# Stepwise mutations in a minibinder against PhzF

The target was the phenazine biosynthesis protein PhzF from Gammaproteobacteria.

Target sequence: MDRFVEFYHLNAFVAQGQGGNPAGVVRHADMLDDAQMQAIATDFGYPETAFICHSEHADIRLRFFTPTNEVAFCGHATVATFSALWQLGELEAGDYTQETGAGVLQVSILDSGKVNFETAIPVISDGPNEKVIADAFHIDSKDILSTGLPVKVVSAGGPNIILPLASLDALARMSQDREAVIALTEAYDCIGVHAFALSPHESDITACCRNFAPAVGVDEEAATGSAAAALAAYLTEYQGTHNRFVFEQGEHIGARSLLSAVVKVDAQGHHRAWVGGEANTLARRGYRLDAISA

Starting binder: MQIVIAKDPDYIDQDFEDIMKVIEKYGLTIEELAELLGYQSENVIFFEEDGNIVVDFSPKYTVSEGEIILQKFEEKVREMLQ

All structures and outcomes here came from predictions of the interface, and none was measured.

## Step 1: Tyr11 to Thr, Thr62 to Ser, Gln71 to Asn

The starting binder served as the first reference. Its Tyr11 rested on target Arg284 and its Thr62 on target Gly45, while Gln71 grazed target His9 and Leu282.

With all three mutated, computed binding went down. Thr11 still met Arg284, but Ser62 only brushed target Asp43 and Phe44, and Asn71 scarcely reached target Arg285. Binder Val63 also lost its backbone hydrogen bond to Phe44, which may have contributed.

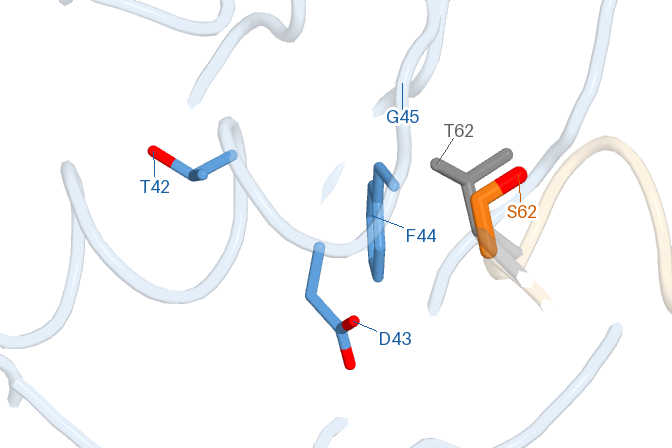
Thr62 to Ser, with the old side chain gray, the new one orange, and target Thr42, Asp43, Phe44 and Gly45 blue. Only one of the repeated predictions is pictured each time, with dashes for its possible hydrogen bonds; some don't hold up in repeat predictions, and the text doesn't count them.

## Step 2: Tyr11 to Ile, Glu67 to Lys

Binder Tyr11 lay against target Arg284, and Glu67, in helix 3, formed a salt bridge with target Arg285. The double mutant was far inferior by the score and could not be placed reliably. Lysine would plausibly repel Arg285, although its effect was not isolated.

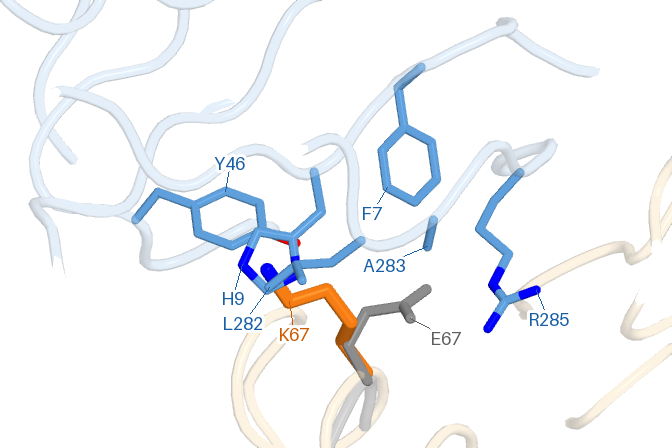
Glu67 to Lys, overlaid on the reference pose near target His9, Tyr46 and Arg285.

## Step 3: Ile5 to Lys, Asp13 to Leu, Glu67 to Ile

Binder Ile5 and Glu67 both contacted target Arg285, while Asp13 skimmed target Arg284. Computed binding fell sharply, leaving no dependable pose. Adding a positive charge near Arg285 while removing its acidic partner was one possible cause.

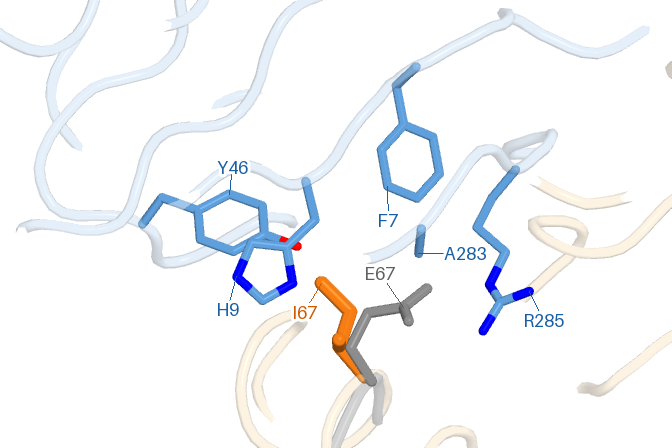
Glu67 to Ile, superimposed on the reference pose beside target Phe7, His9 and Arg285.

## Step 4: Ile3 to Pro

Ile3, in the binder's first strand, leaned on target Arg285. This mutation alone sent computed binding far down, and the binder's placement became uncertain. Proline lacks an amide hydrogen and restricts the backbone, so it probably distorted the strand through which binder Gln2 and Val4 paired with target Arg288 and Gly286.

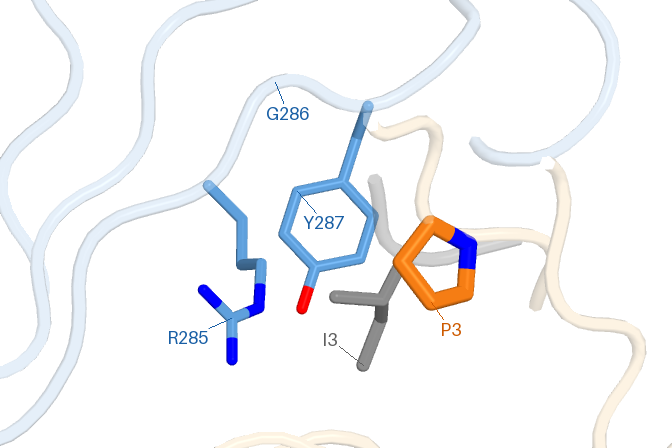
Ile3 to Pro beside target Arg285, Gly286 and Tyr287.

## Step 5: Glu49 to Ala

Glu49, in binder strand 2, made a salt bridge with target Arg288. Computed binding went up with alanine, and this variant became the reference.

Ala49 only grazed target Asp2, and binder Glu74 lost its bridge to target Arg285. However, binder Ile3, Val4 and Ile12 gained contacts with target Phe7, Arg288 and Gln87, respectively. This repacking may have outweighed the lost charge pairs.

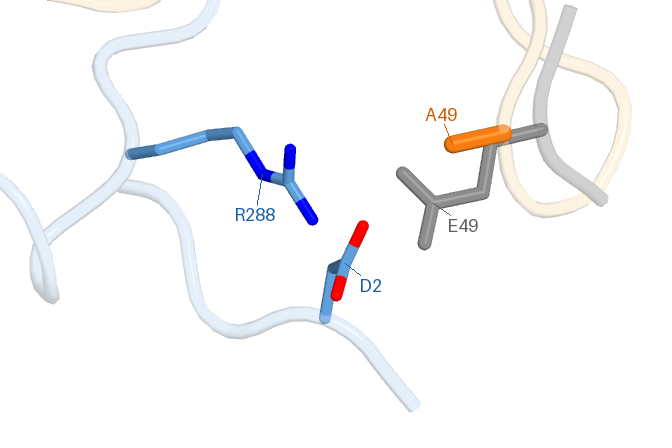
Glu49 to Ala with target Asp2 and Arg288.

## Step 6: Ala49 to Glu, Ser64 to Leu

Binder Ala49 sat at the fringe of target Asp2. Ser64, in helix 3, hydrogen-bonded to the backbone of target Phe44 and touched target Tyr46. Computed binding stayed about level, so the reference was kept.

Glu49 regained its bridge to target Arg288, while Leu64 covered target Pro22, Gly45 and Tyr46 and retained the main-chain bond to Phe44. Since glutamate had been inferior to alanine in step 5, a benefit from leucine may have offset its cost.

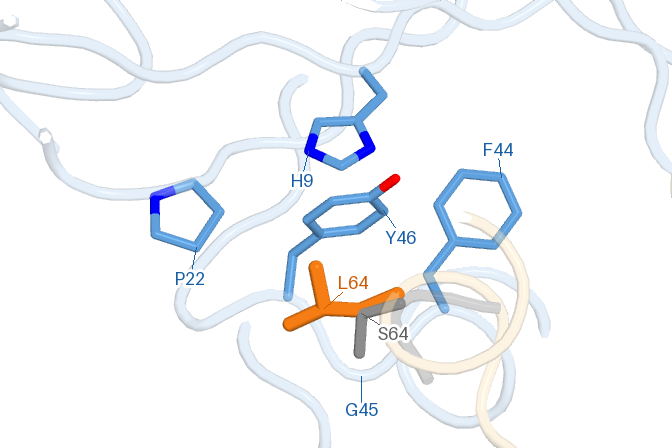
Ser64 to Leu among target Pro22, Phe44, Gly45 and Tyr46.

## Step 7: Val4 to Met, Ser64 to Leu, Glu74 to Ile

Binder Val4 contacted target Phe4, Gly286 and Arg288, Ser64 engaged target Phe44 and Tyr46, and Glu74 had no stable partner. The variant proved superior by the score, and all three mutations were carried forward.

Met4 held on to Phe4 and Gly286, Leu64 again spread over target Pro22, Gly45 and Tyr46, and Ile74 just reached target Arg285. Leucine's broader nonpolar contact was a plausible contributor, though the credit could not be divided.

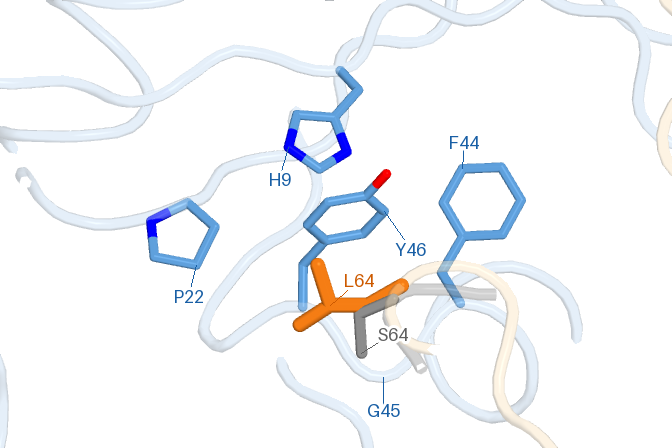
Ser64 to Leu facing target His9, Pro22, Phe44, Gly45 and Tyr46.

## Step 8: Asp15 to Arg, Leu64 to Phe, Glu67 to His

Binder Asp15, in helix 1, and Glu67 both formed salt bridges with target Arg285, while Leu64 occupied the patch around target Pro22. Computed binding dropped steeply, and no trustworthy pose emerged. Removing both acids and placing an arginine near Arg285 probably spoiled the charge match.

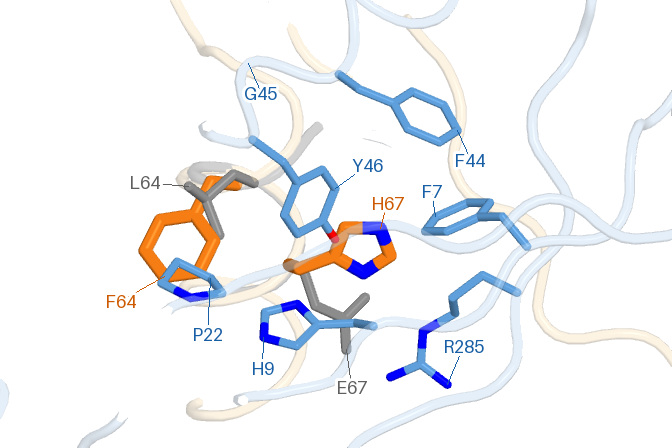
Leu64 to Phe and Glu67 to His, overlaid on the reference pose near target Pro22, Tyr46 and Arg285.

## Step 9: Met4 to Ile, Asp8 to His, Asp13 to Ala

Binder Met4 lay against target Phe4 and Gly286. In the following loop, Asp8 brushed target Arg284 and Asp13 hydrogen-bonded to that residue's backbone. The score was essentially unchanged, and the reference stood.

Ile4 reproduced methionine's contacts and His8 settled against Arg284. Ala13 lost the hydrogen bond, but binder Gln71 gained one to the backbone of target Leu282, so the changes may have balanced.

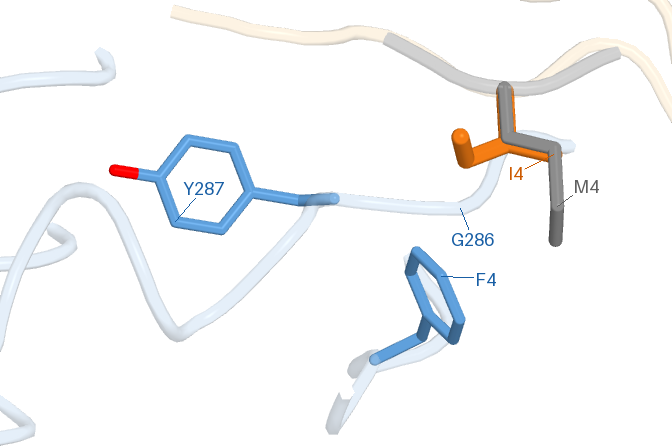
Met4 to Ile beside target Phe4, Gly286 and Tyr287.

## Step 10: Ile3 to Met, Leu70 to Phe

Binder Ile3 pressed against target Arg285, which Leu70 touched only lightly from helix 3. By the score, this pair was far inferior to the reference.

Both new side chains contacted Arg285, yet binder Ile12 lost target Leu88 and Thr281, and Asp13 lost its bond to target Arg284. Crowding around Arg285 may have dislodged this binder loop.

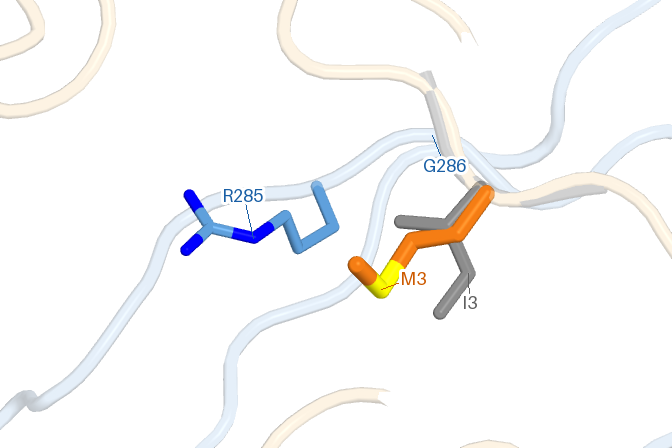
Ile3 to Met next to target Arg285 and Gly286.

## Step 11: Val63 to Thr

Val63, in binder helix 3, nestled among target Phe7, Asp43, Phe44 and Tyr287. Swapping one of its methyl groups for a hydroxyl brought computed binding down.

Thr63 kept the main-chain bonds to Asp43 and Phe44 and added a hydrogen bond to the Asp43 backbone, but lost packing against Asp43 and Tyr287. This largely aromatic pocket apparently preferred a nonpolar group to an extra hydrogen bond.

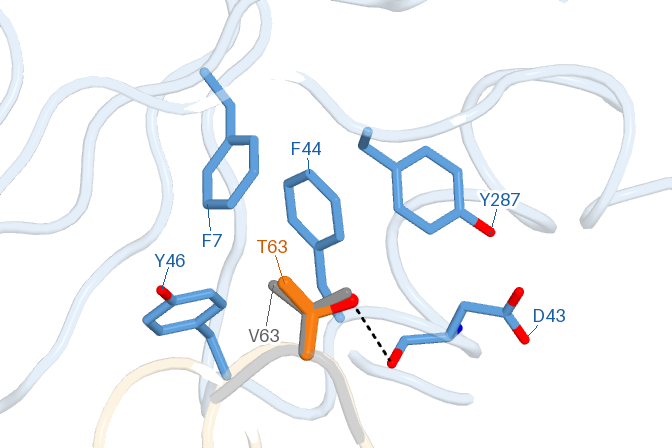
Val63 to Thr among target Phe7, Asp43, Phe44, Tyr46 and Tyr287.

## Step 12: Met1 to Leu, Ile12 to His, Thr62 to Phe

Binder Met1 grazed target Tyr287, Thr62 met target Gly45, and Ile12 sat among target Tyr8, Leu88, Thr281 and Arg284. A large fall in computed binding followed.

Leu1 rested on Tyr287 and Phe62 on Gly45, but the binder shifted, His12 found no lasting contact, and Asp13 lost its bond to Arg284. Losing the hydrophobic anchor at position 12 was a likely factor, though not tested alone.

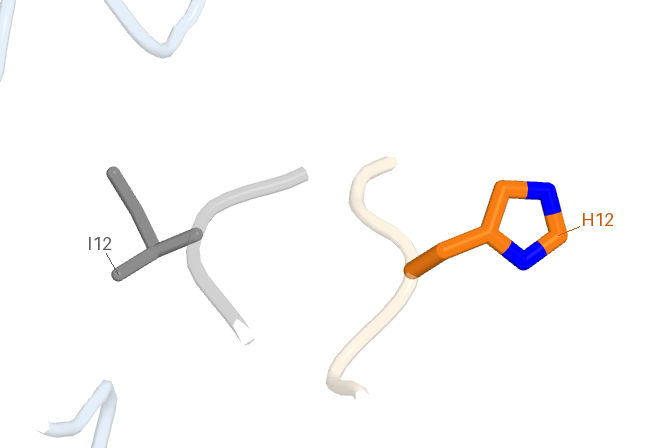
Ile12 to His, with the old binder laid onto the new pose and no target residue near enough to draw.

## Step 13: Ala49 to Glu, Val54 to Ile

Binder Ala49 now had no consistent contact, and Val54, in strand 3, scarcely reached target Phe4. Computed binding rose, making this variant the reference.

The larger Ile54 packed against Phe4, Glu49 restored the bridge to target Arg288, and binder Ile3 regained target Phe7. Given glutamate's earlier showing, the gain may have come from isoleucine, or the bridge may have been worth more in this background.

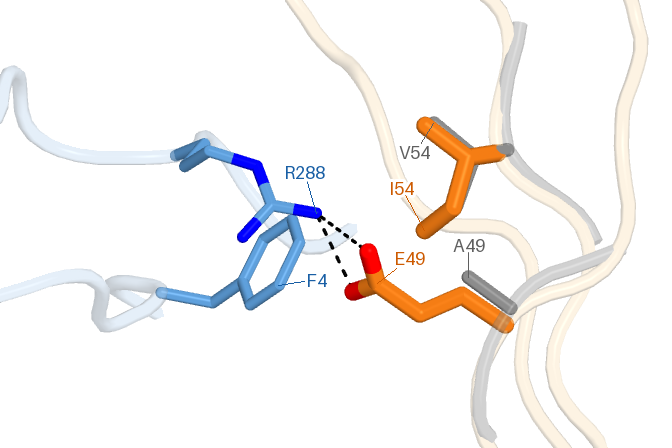
Val54 to Ile and Ala49 to Glu with target Phe4 and Arg288.

## Step 14: Met4 to Tyr, Asp13 to Leu, Ile54 to Gln

Binder Met4 and Ile54 shared target Phe4, while Asp13 bonded to the backbone of target Arg284. The triple mutant scored as greatly inferior.

Tyr4 preserved methionine's contacts, but Gln54 left Phe4 and only skimmed target Arg288. Leu13 traded the hydrogen bond for contact with target Leu282 and Ala283, and binder Ile3 came off target Arg285. Because step 9 had tolerated losing that bond, disturbed packing around Phe4 seemed the likelier cause.

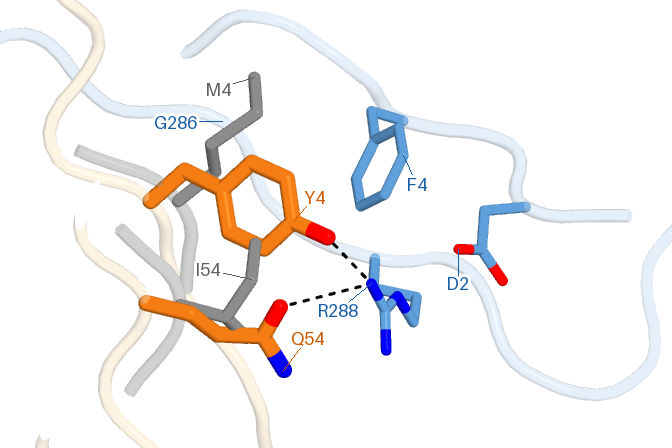
Met4 to Tyr and Ile54 to Gln near target Asp2, Phe4, Gly286 and Arg288.

## Step 15: Ile5 to Trp, Pro9 to Glu

Binder Ile5 lay along target Arg285, and Pro9 lightly touched target Arg284. These mutations lowered computed binding.

Trp5 still met Arg285, whereas Glu9 found no steady partner. Binder Asp8 lost its salt bridge to Arg284, and Ile12 slipped off target Leu88 and Thr281. Either tryptophan's bulk or the loss of proline's rigidity could have unsettled the loop.

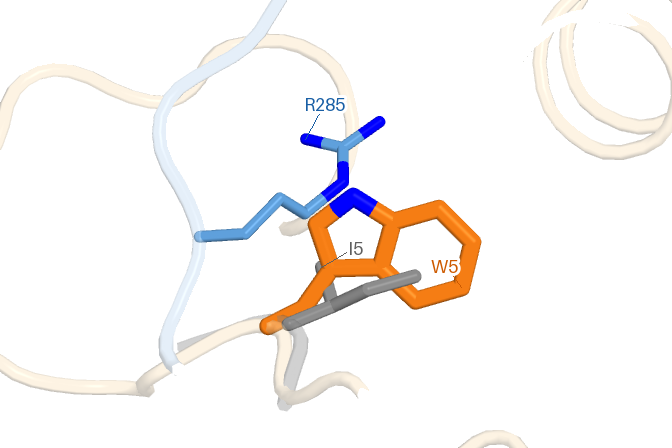
Ile5 to Trp beside target Arg285.

## Step 16: Ile3 to Val, Leu64 to Phe

Binder Ile3 touched target Phe7, Arg285 and Tyr287, and Leu64 covered target Pro22, Gly45 and Tyr46. Computed binding held roughly steady, and neither mutation was kept.

Val3 retained only Arg285, while Phe64 added target His9 to leucine's contacts, perhaps in compensation. This tolerance also suggested that phenylalanine had not been the main problem in step 8.

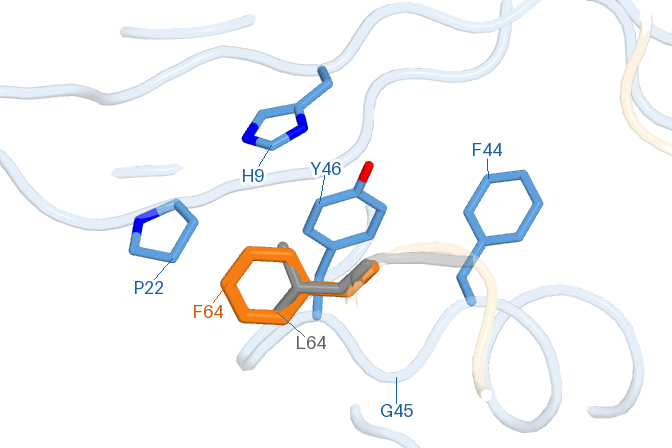
Leu64 to Phe with target His9, Pro22, Gly45 and Tyr46.

## The final design and what PhzF wants from a binder

The step 13 variant was the best overall and far superior to the start by the score. It carried Val4 to Met, Val54 to Ile, Ser64 to Leu and Glu74 to Ile.

Final binder: MQIMIAKDPDYIDQDFEDIMKVIEKYGLTIEELAELLGYQSENVIFFEEDGNIIVDFSPKYTVLEGEIILQKFIEKVREMLQ

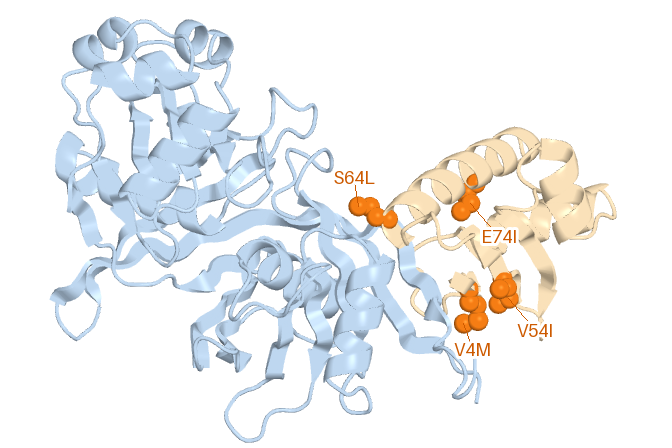
The final complex, with the target pale blue, the binder pale orange and side chains differing from the start as orange spheres.

The predictions favored a first binder strand paired with target Gly286 and Arg288 and bearing nonpolar side chains: Ile or Val at position 3, Met or Ile at 4, and Ile at 5. They also favored hydrophobic anchors, with Ile12 near target Tyr8 and Leu88, Ile54 on target Phe4, Val63 in the aromatic pocket, and Leu or Phe at 64 over target Pro22 and Tyr46.

Acidic binder residues suited the target's arginines in the models, with Asp15 and Glu67 at Arg285 and Asp8 at Arg284, while the value of Glu49 at Arg288 remained ambiguous. The predictions disfavored proline at binder position 3 and polar threonine at 63. Combined mutations also argued, less directly, against positive charge or added bulk at the positions facing target Arg285, and against polar replacements for binder Ile12 and Ile54.